# Side-chain substitutions in a nanobody designed against GarA

Target, the bacterial glycogen accumulation regulator GarA: MAKLKFNTDYMGPEYLLQKRDTFIGRAPDNDITIPDYRIFSTLPLSTQNAKYRTLRHVSRRHAVIQQIGEEYFIIDIGNDGQGSTRGTFVNDERISPGVKHPLKNGDRIRFGDVECLFVEE

Starting nanobody: QVQLQESGGGLVQAGGSLRLSCAASGSVLIGLTVGWYRQAPGKEREFVAGINFRGSTKYADSVKGRFTISRDNDTVYLQMNSLKPEDTAVYYCAAANDLRSIRSGGAAYWGQGTQVTVSS

This is the structural model for those sequences.
């Protein structure tokens, strides 16, 4: 079972990757929203405002994680399929927009300025 | 800028099949909602089929059961079976962030169209 682990006050600690395509971004119709609006909306307004500069760098439809068989891939897609504005990074290396990038256990993924850990167990 | 290109149009006899493709240059279609529209001479452009970024589909009543829209990361397909002369039109693909924008005619990007002609 694969999951994304976050360590921020605007995300839950873990998100299971249970779909073939898991869309990630600021738009509310993503599978994993950044921020998680159920959590973010409970924070004090001053905290919400302080996080805005970080969160605005996550594109509305930032990336997708695809499960193909037992393997996982991440694709940087952006709002119009032309790549996210601030990039998607795997282990601090920016991935090419539109190209499948394989994920392995322990990879660090960053959506703009927001980081998580990809875990398979 | 997203540029859409249709392909797969042509001449086919009634009862036949065609498969249309819609692809983008300089971008991917994954994450976008894509729709097919058609316009016969002297008529308004009409919605045919749409597929949102999650793969959920919608169809015009006139094509349900005969047409199937599908997608992969780079391409959206329209499989057209049991074609009728009244299906003759220029077929356009359109892409946007949601299907509502496409159905209202306000889609962000449009292709140039591909001719489908169904002879009796």
């Amino acid at each position: 079972m694969a999951k994304l682990k976050f360590n921020t006050d605007y995300m839950g600690p873990e998100y299971l990757l249970q779909k073939r395509d898991t869309f990630i971004g600021r738009a509310p119709d993503n599978d994993i929203t950044i921020p998680d609006y159920r959590i973010f909306s409970t924070l004090p307004l001053s905290t919400q405002n302080a996080k805005y500069r970080t969160l605005r760098h996550v594109s509305r439809r930032h990336a997708v994680i695809q499960q193909i068989g037992e393997e996982y891939f991440i694709i940087d897609i952006g709002n119009d399929g032309q790549g996210s504005t601030r990039g998607t990074f795997v282990n601090d290396e920016r991935i090419s927009p539109g190209v499948k990038h394989p994920l392995k256990n322990g990879d660090r993924i960053r959506f703009g300025d927001v980081e998580c850990l990809f875990v398979e167990e | 800028q997203v540029q859409l290109q249709e392909s797969g149009g042509g001449l086919v006899q009634a009862g036949g099949s065609l498969r249309l493709s819609c692809a983008a240059s300089g971008s991917v279609l994954i994450g976008l909602t894509v729709g097919w529209y058609r316009q016969a001479p002297g008529k308004e452009r009409e919605f045919v089929a749409g597929i949102n970024f999650r793969g959920s589909t919608k169809y015009a009543d006139s094509v349900k059961g005969r047409f199937t829209i599908s997608r992969d990361n780079d391409t959206v397909y329209l499989q057209m079976n049991s074609l009728k002369p009244e299906d003759t039109a220029v077929y356009y693909c359109a892409a946007a962030n949601d299907l509502r924008s496409i159905r209202s005619g306000g889609a962000a990007y449009w292709g140039q169209g591909t001719q489908v002609t169904v002879s009796s």

The site comprised strand residues of GarA, including F23, V64, Q66 and I75, and neighbouring loops, notably acidic D29–D31, I77–Q82 and P97–K100. Nanobody CDR1 and CDR2 made most of the initial contacts, and framework N73 hydrogen-bonded to target Q66. Numbering is sequential along each chain, not by an antibody scheme.

All structures and binding effects were computed, and none was tested experimentally. Each variant was built from and compared with the incumbent, the best design up to that point. Substitutions always refer to the nanobody.

## 1. F53S

F53, in CDR2, packed against target F23, D29 and R61. Upon F53S, the complex was predicted to form far less readily. No reliable pose emerged, perhaps because serine was too small to cover this patch.

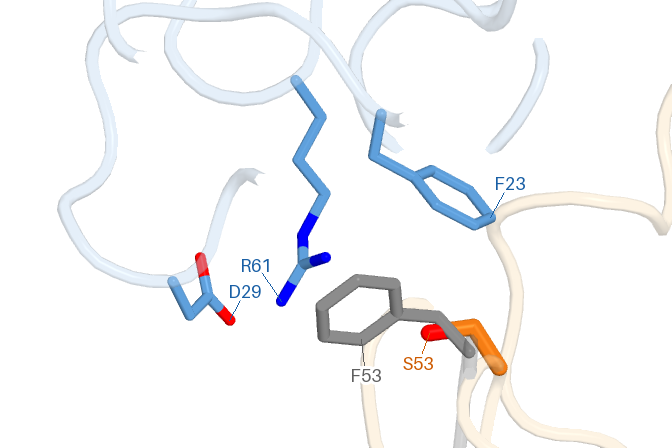
F53S beside target F23, D29 and R61, with the old side chain gray, the new one orange and the target blue. These views use one predicted model apiece and draw its polar contacts as dashes; only those that persist from model to model count as bonds in the text.

## 2. F53L + Y109R

Here F53 was replaced together with Y109, a CDR3 residue resting on target D80. The mutant's predicted binding was greatly diminished, and its placement was uncertain. Leucine may have been a poor stand-in for the flat ring, although the two effects could not be separated.

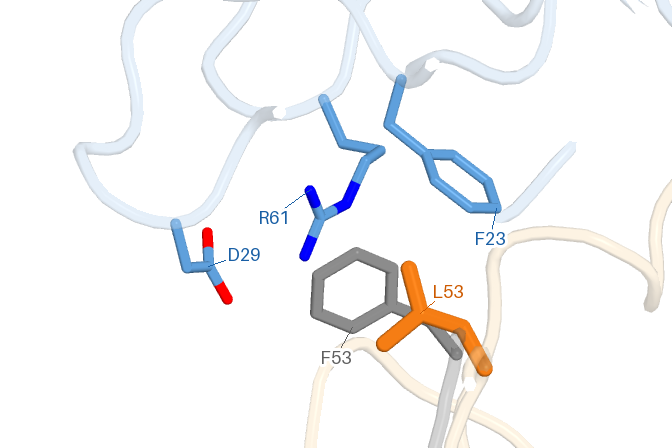
F53L beside target F23, D29 and R61.

## 3. L32R

L32, in CDR1, packed on target D80. The model suggested that L32R severely hindered recognition, leaving no dependable pose. Arginine might have paired with D80, but it would also have brought bulk and positive charge near target R61.

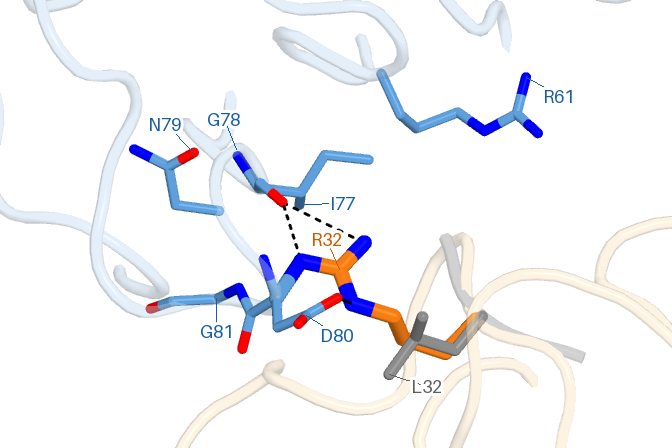
L32R beside target R61 and I77–G81.

## 4. S101R + Y109R

In CDR3, S101 had no steady target contact, while Y109 lay against target D80. Upon S101R + Y109R, the complex was predicted to form more readily, and this variant became the incumbent.

R101 formed a salt bridge with D80, and R109 packed on target Q82, which nanobody V2 released. Nanobody N97 gained hydrogen bonds to D80, and L32 reached target G81. The acidic loop plausibly welcomed a positive partner, but this comparison could credit neither arginine alone.

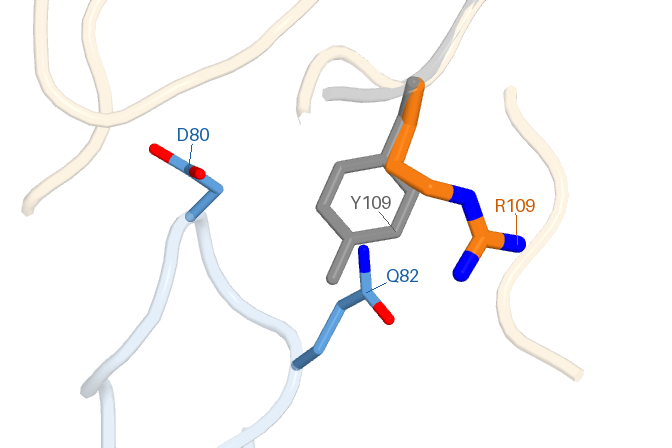
Y109R beside target D80 and Q82, with the old binder laid onto the new pose.

## 5. S27L

S27, in CDR1, only grazed target G98. Predicted binding was enhanced in the S27L mutant, which became the incumbent.

L27 packed on target G81, while its neighbour V28 gained packing on target I77 and G81 and a backbone hydrogen bond with G81. Nanobody I30 left target V64, and N97 lost some contact with D80. The larger nonpolar side chain probably seated CDR1 better against the exposed backbone of the glycine-containing loop.

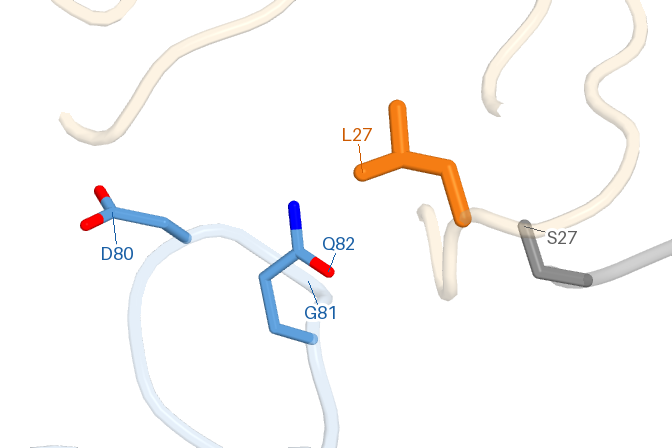
S27L beside target D80, G81 and Q82, with the old binder laid onto the new pose.

## 6. R109Y

R109 now made only marginal contact with target Q82. The model suggested that R109Y left recognition about the same, and the incumbent kept arginine.

Tyrosine hydrogen-bonded to Q82 and the D80 backbone, and nanobody N97 regained packing on D80, without net benefit. This tolerance implied that S101R had been the more important half of variant 4.

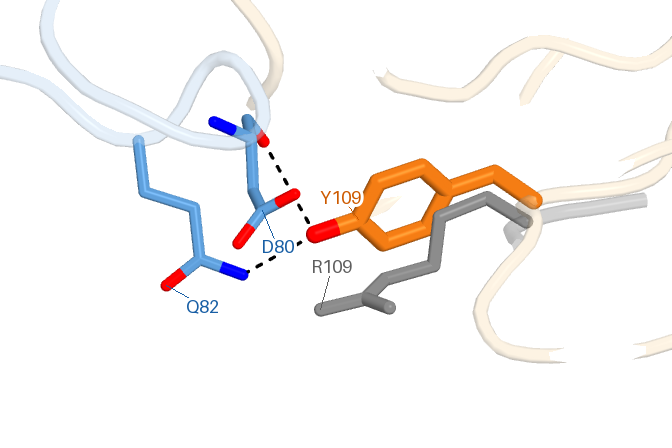
R109Y beside target D80 and Q82.

## 7. R100E

R100, in CDR3, had no persistent contact with GarA. Upon R100E, the complex was predicted to form much less readily.

Glutamate made no steady contact either, but nanobody V28 lost target P97 and L32 lost target G81. Direct contacts did not explain so large an effect. The charge reversal may have altered CDR3's shape or repelled the site's aspartates from a distance.

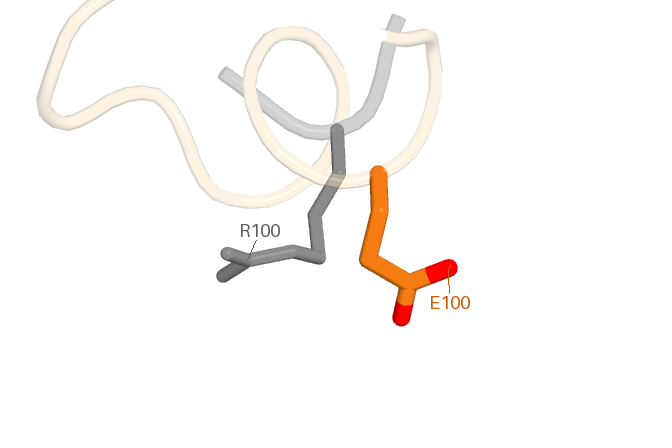
R100E, with no target residue close enough to be drawn.

## 8. F53S

F53, still against target F23, D29 and R61, was changed to serine in the current incumbent. Predicted binding was again sharply diminished, with no credible pose. The gains in CDR1 and CDR3 apparently could not compensate for a short side chain here.

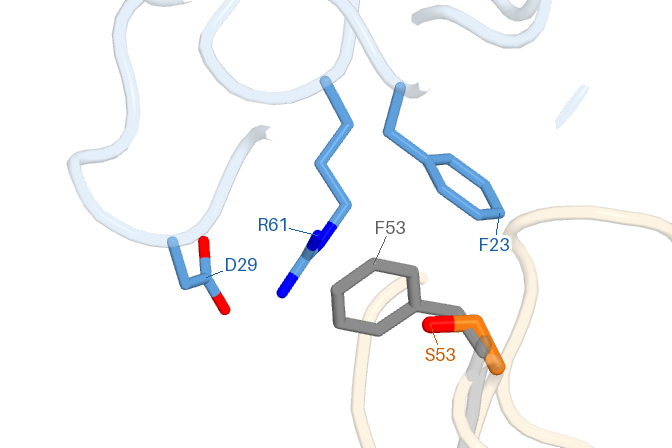
F53S beside target F23, D29 and R61.

## 9. F53Y

F53Y added a hydroxyl to the ring facing target F23, D29 and R61. The model suggested that this strongly hindered recognition, and the pose was unresolved. Aromatic character was therefore insufficient; the hydroxyl may have been crowded or poorly placed for hydrogen bonding.

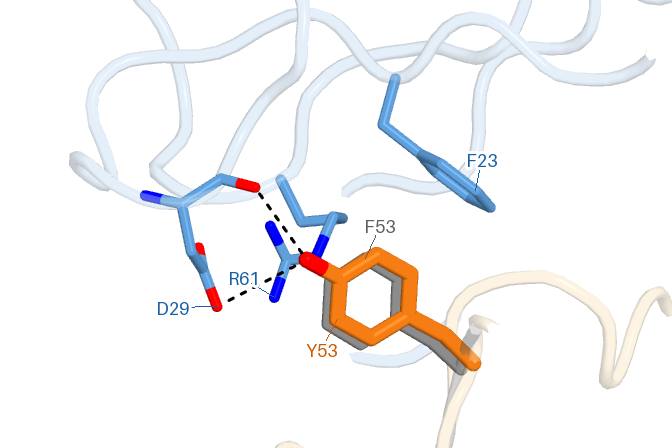
F53Y beside target F23, D29 and R61.

## 10. V28G + I30V

In CDR1, V28 packed on target I77, G81, P97 and G98 and shared a backbone hydrogen bond with G81, while I30 packed on target I75 and I77. Upon V28G + I30V, the complex was predicted to form far less readily.

G28 held no steady contact, and V30 merely brushed target F23, V64, Q66 and I77. Nanobody L27 moved to target Q82 and P97, and the hydrogen bonds from N73 to target Q66 and from N97 to target D80 were lost. Trimming both side chains probably removed too much nonpolar packing.

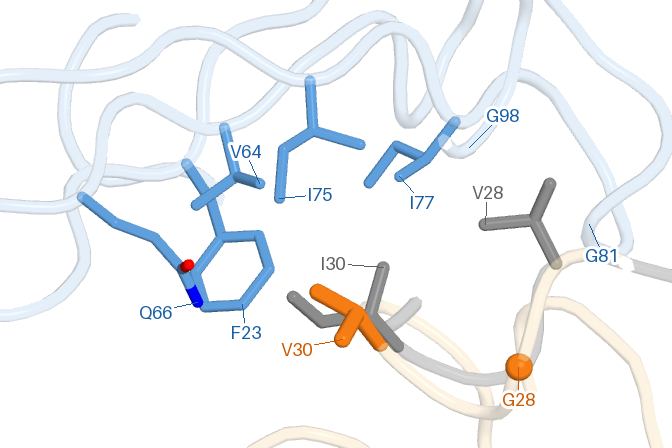
V28G + I30V beside target F23, V64, Q66, I75, I77, G81 and G98.

## 11. L27S + N52S

L27 packed on target G81, whereas N52, in CDR2, had no steady contact. The mutant's predicted binding was diminished.

The pose shifted, with S27 scarcely reaching target G98 and S52 remaining uninvolved. Nanobody V28 lost target I77, P97 and its hydrogen bond with G81, while I30 and N97 recovered earlier contacts. This near reversal of variant 5 pointed to the missing leucine, although N52S could have contributed.

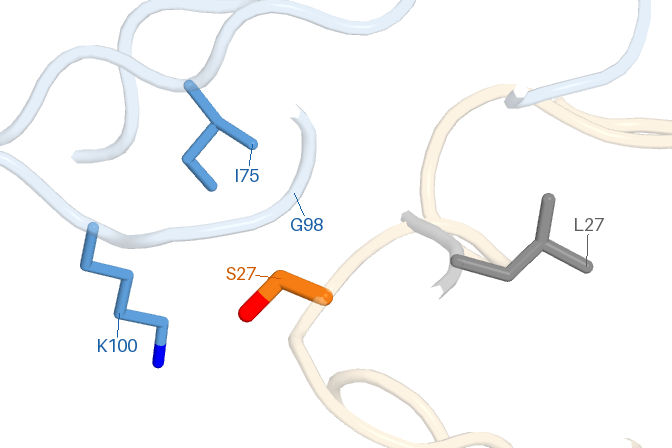
L27S beside target I75, G98 and K100, with the old binder laid onto the new pose.

## 12. R54Y + R109W

R54, in CDR2, formed a salt bridge with target D31 and a hydrogen bond to the D29 backbone, despite nearby target K19. R109 lightly touched target Q82. The model suggested that R54Y + R109W greatly hindered recognition, with no trustworthy pose. Loss of the salt bridge was a likely cause, but the bulky tryptophan could not be excluded.

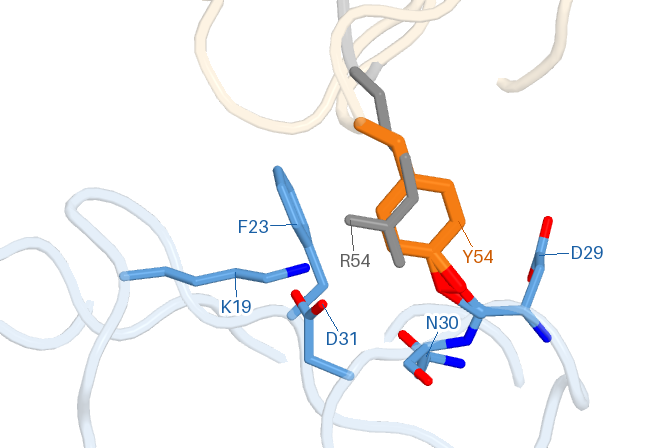
R54Y beside target K19, F23 and D29–D31.

## 13. G26Q + V28S

G26, in CDR1, skimmed target G81, and V28 lay among target I77, G81, P97 and G98. Upon G26Q + V28S, the complex was predicted to form much less readily and could not be placed reliably. As in variant 10, removing the valine may have cost nonpolar packing, though it was never replaced alone.

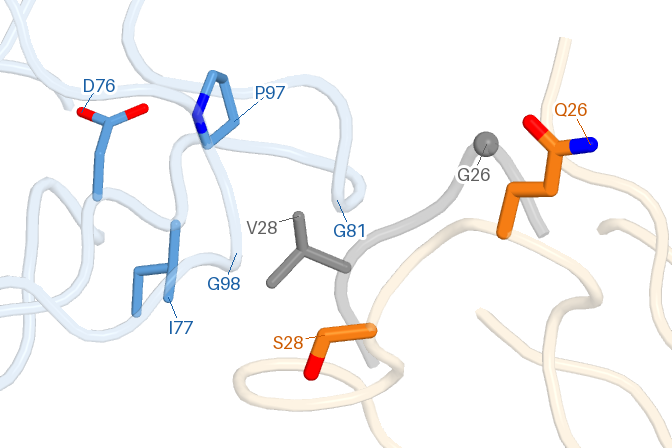
G26Q + V28S beside target D76, I77, G81, P97 and G98, with the variant laid onto the earlier pose.

## 14. F53Q + R54Y

This variant changed both F53, against target F23, D29 and R61, and R54, paired with target D31. Its predicted binding was heavily diminished, and no convincing pose was found. Two neutral side chains presumably could not replace the ring's packing and the arginine's charge.

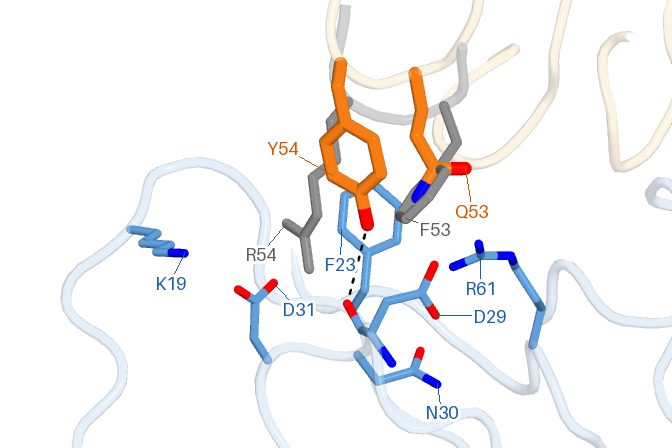
F53Q + R54Y beside target K19, F23, D29–D31 and R61.

## 15. F53V

The ring contacting target F23, D29 and R61 was exchanged for a short, branched side chain. The model suggested that F53V severely hindered recognition, leaving the pose uncertain. Valine was nonpolar but probably lacked the reach to span these residues.

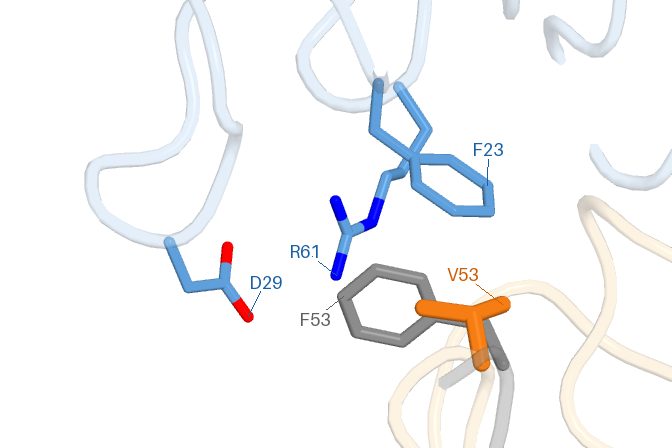
F53V beside target F23, D29 and R61.

## 16. G26S + F53R

G26 lay at the edge of target G81, and F53 packed on target F23, D29 and R61. Upon G26S + F53R, the complex was predicted to form far more readily, and the variant became the incumbent.

R53 kept the packing on F23 and R61, despite the latter's like charge. It added a salt bridge with D29 and hydrogen bonds to the D29 backbone and target N30. Arginine seemed to combine reach and a flat end group with a charge that the other replacements lacked.

S26 only brushed target P97 and G98, but CDR1 rearranged. L27 left target G81 for I75 and G98, making a backbone hydrogen bond with G98, while V28 lost its I77 contact and G81 hydrogen bond. Either substitution, or both, could have produced the gain.

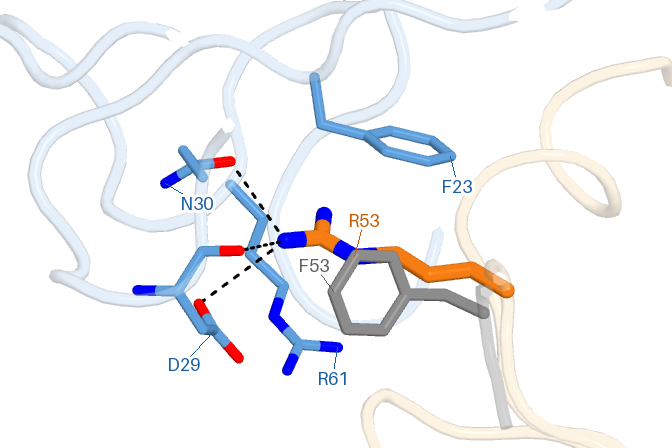
F53R beside target F23, D29, N30 and R61.

## 17. L27V + L32G

L27 now packed on target I75, G98 and K100, and L32 on target D80 and G81. The mutant's predicted binding was greatly diminished, with no reliable pose. Shortening both leucines probably deprived CDR1 of support on two sides.

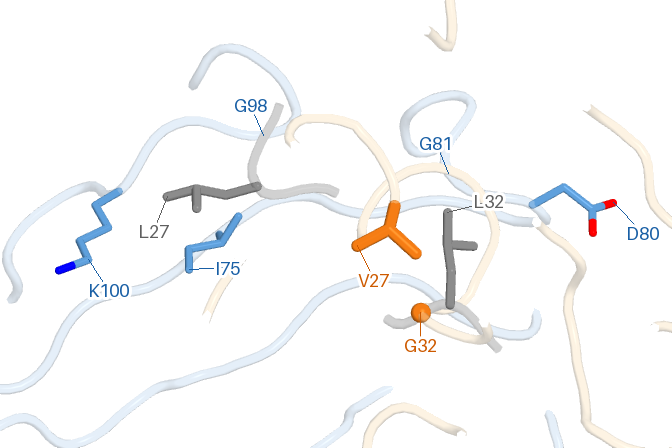
L27V + L32G beside target I75, D80, G81, G98 and K100, with the variant laid onto the earlier pose.

## What GarA asked of a binder

Variant 16 was the best overall, carrying G26S + S27L + F53R + S101R + Y109R. It was predicted to bind far better than the starting nanobody, with a confidently modelled interface.

Final nanobody: QVQLQESGGGLVQAGGSLRLSCAASSLVLIGLTVGWYRQAPGKEREFVAGINRRGSTKYADSVKGRFTISRDNDTVYLQMNSLKPEDTAVYYCAAANDLRRIRSGGAARWGQGTQVTVSS

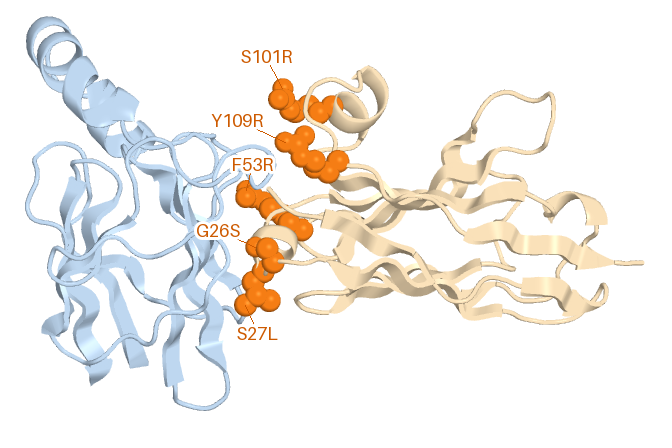
The final complex, with GarA pale blue, the nanobody pale orange and the side chains that differ from the start as orange spheres.

The predictions favored nonpolar side chains in CDR1: L27 against target I75, G98 and K100, V28 against G81 and P97, I30 against F23 and V64, and L32 against D80 and G81. Around these, they favored arginines facing the target's aspartates, with R53 (alongside S26) meeting D29, R54 meeting D31 and R101 meeting D80. Nanobody N73 and N97 supplied hydrogen bonds, and position 109 accepted arginine or tyrosine.

The predictions disfavored shrinking the nonpolar CDR1 residues or removing R54, although that evidence came largely from paired substitutions. Serine, valine or tyrosine at 53, arginine at 32 and glutamate at 100 were each strongly disfavored alone. Positive charge thus appeared most useful where it could reach an aspartate while preserving the surrounding packing.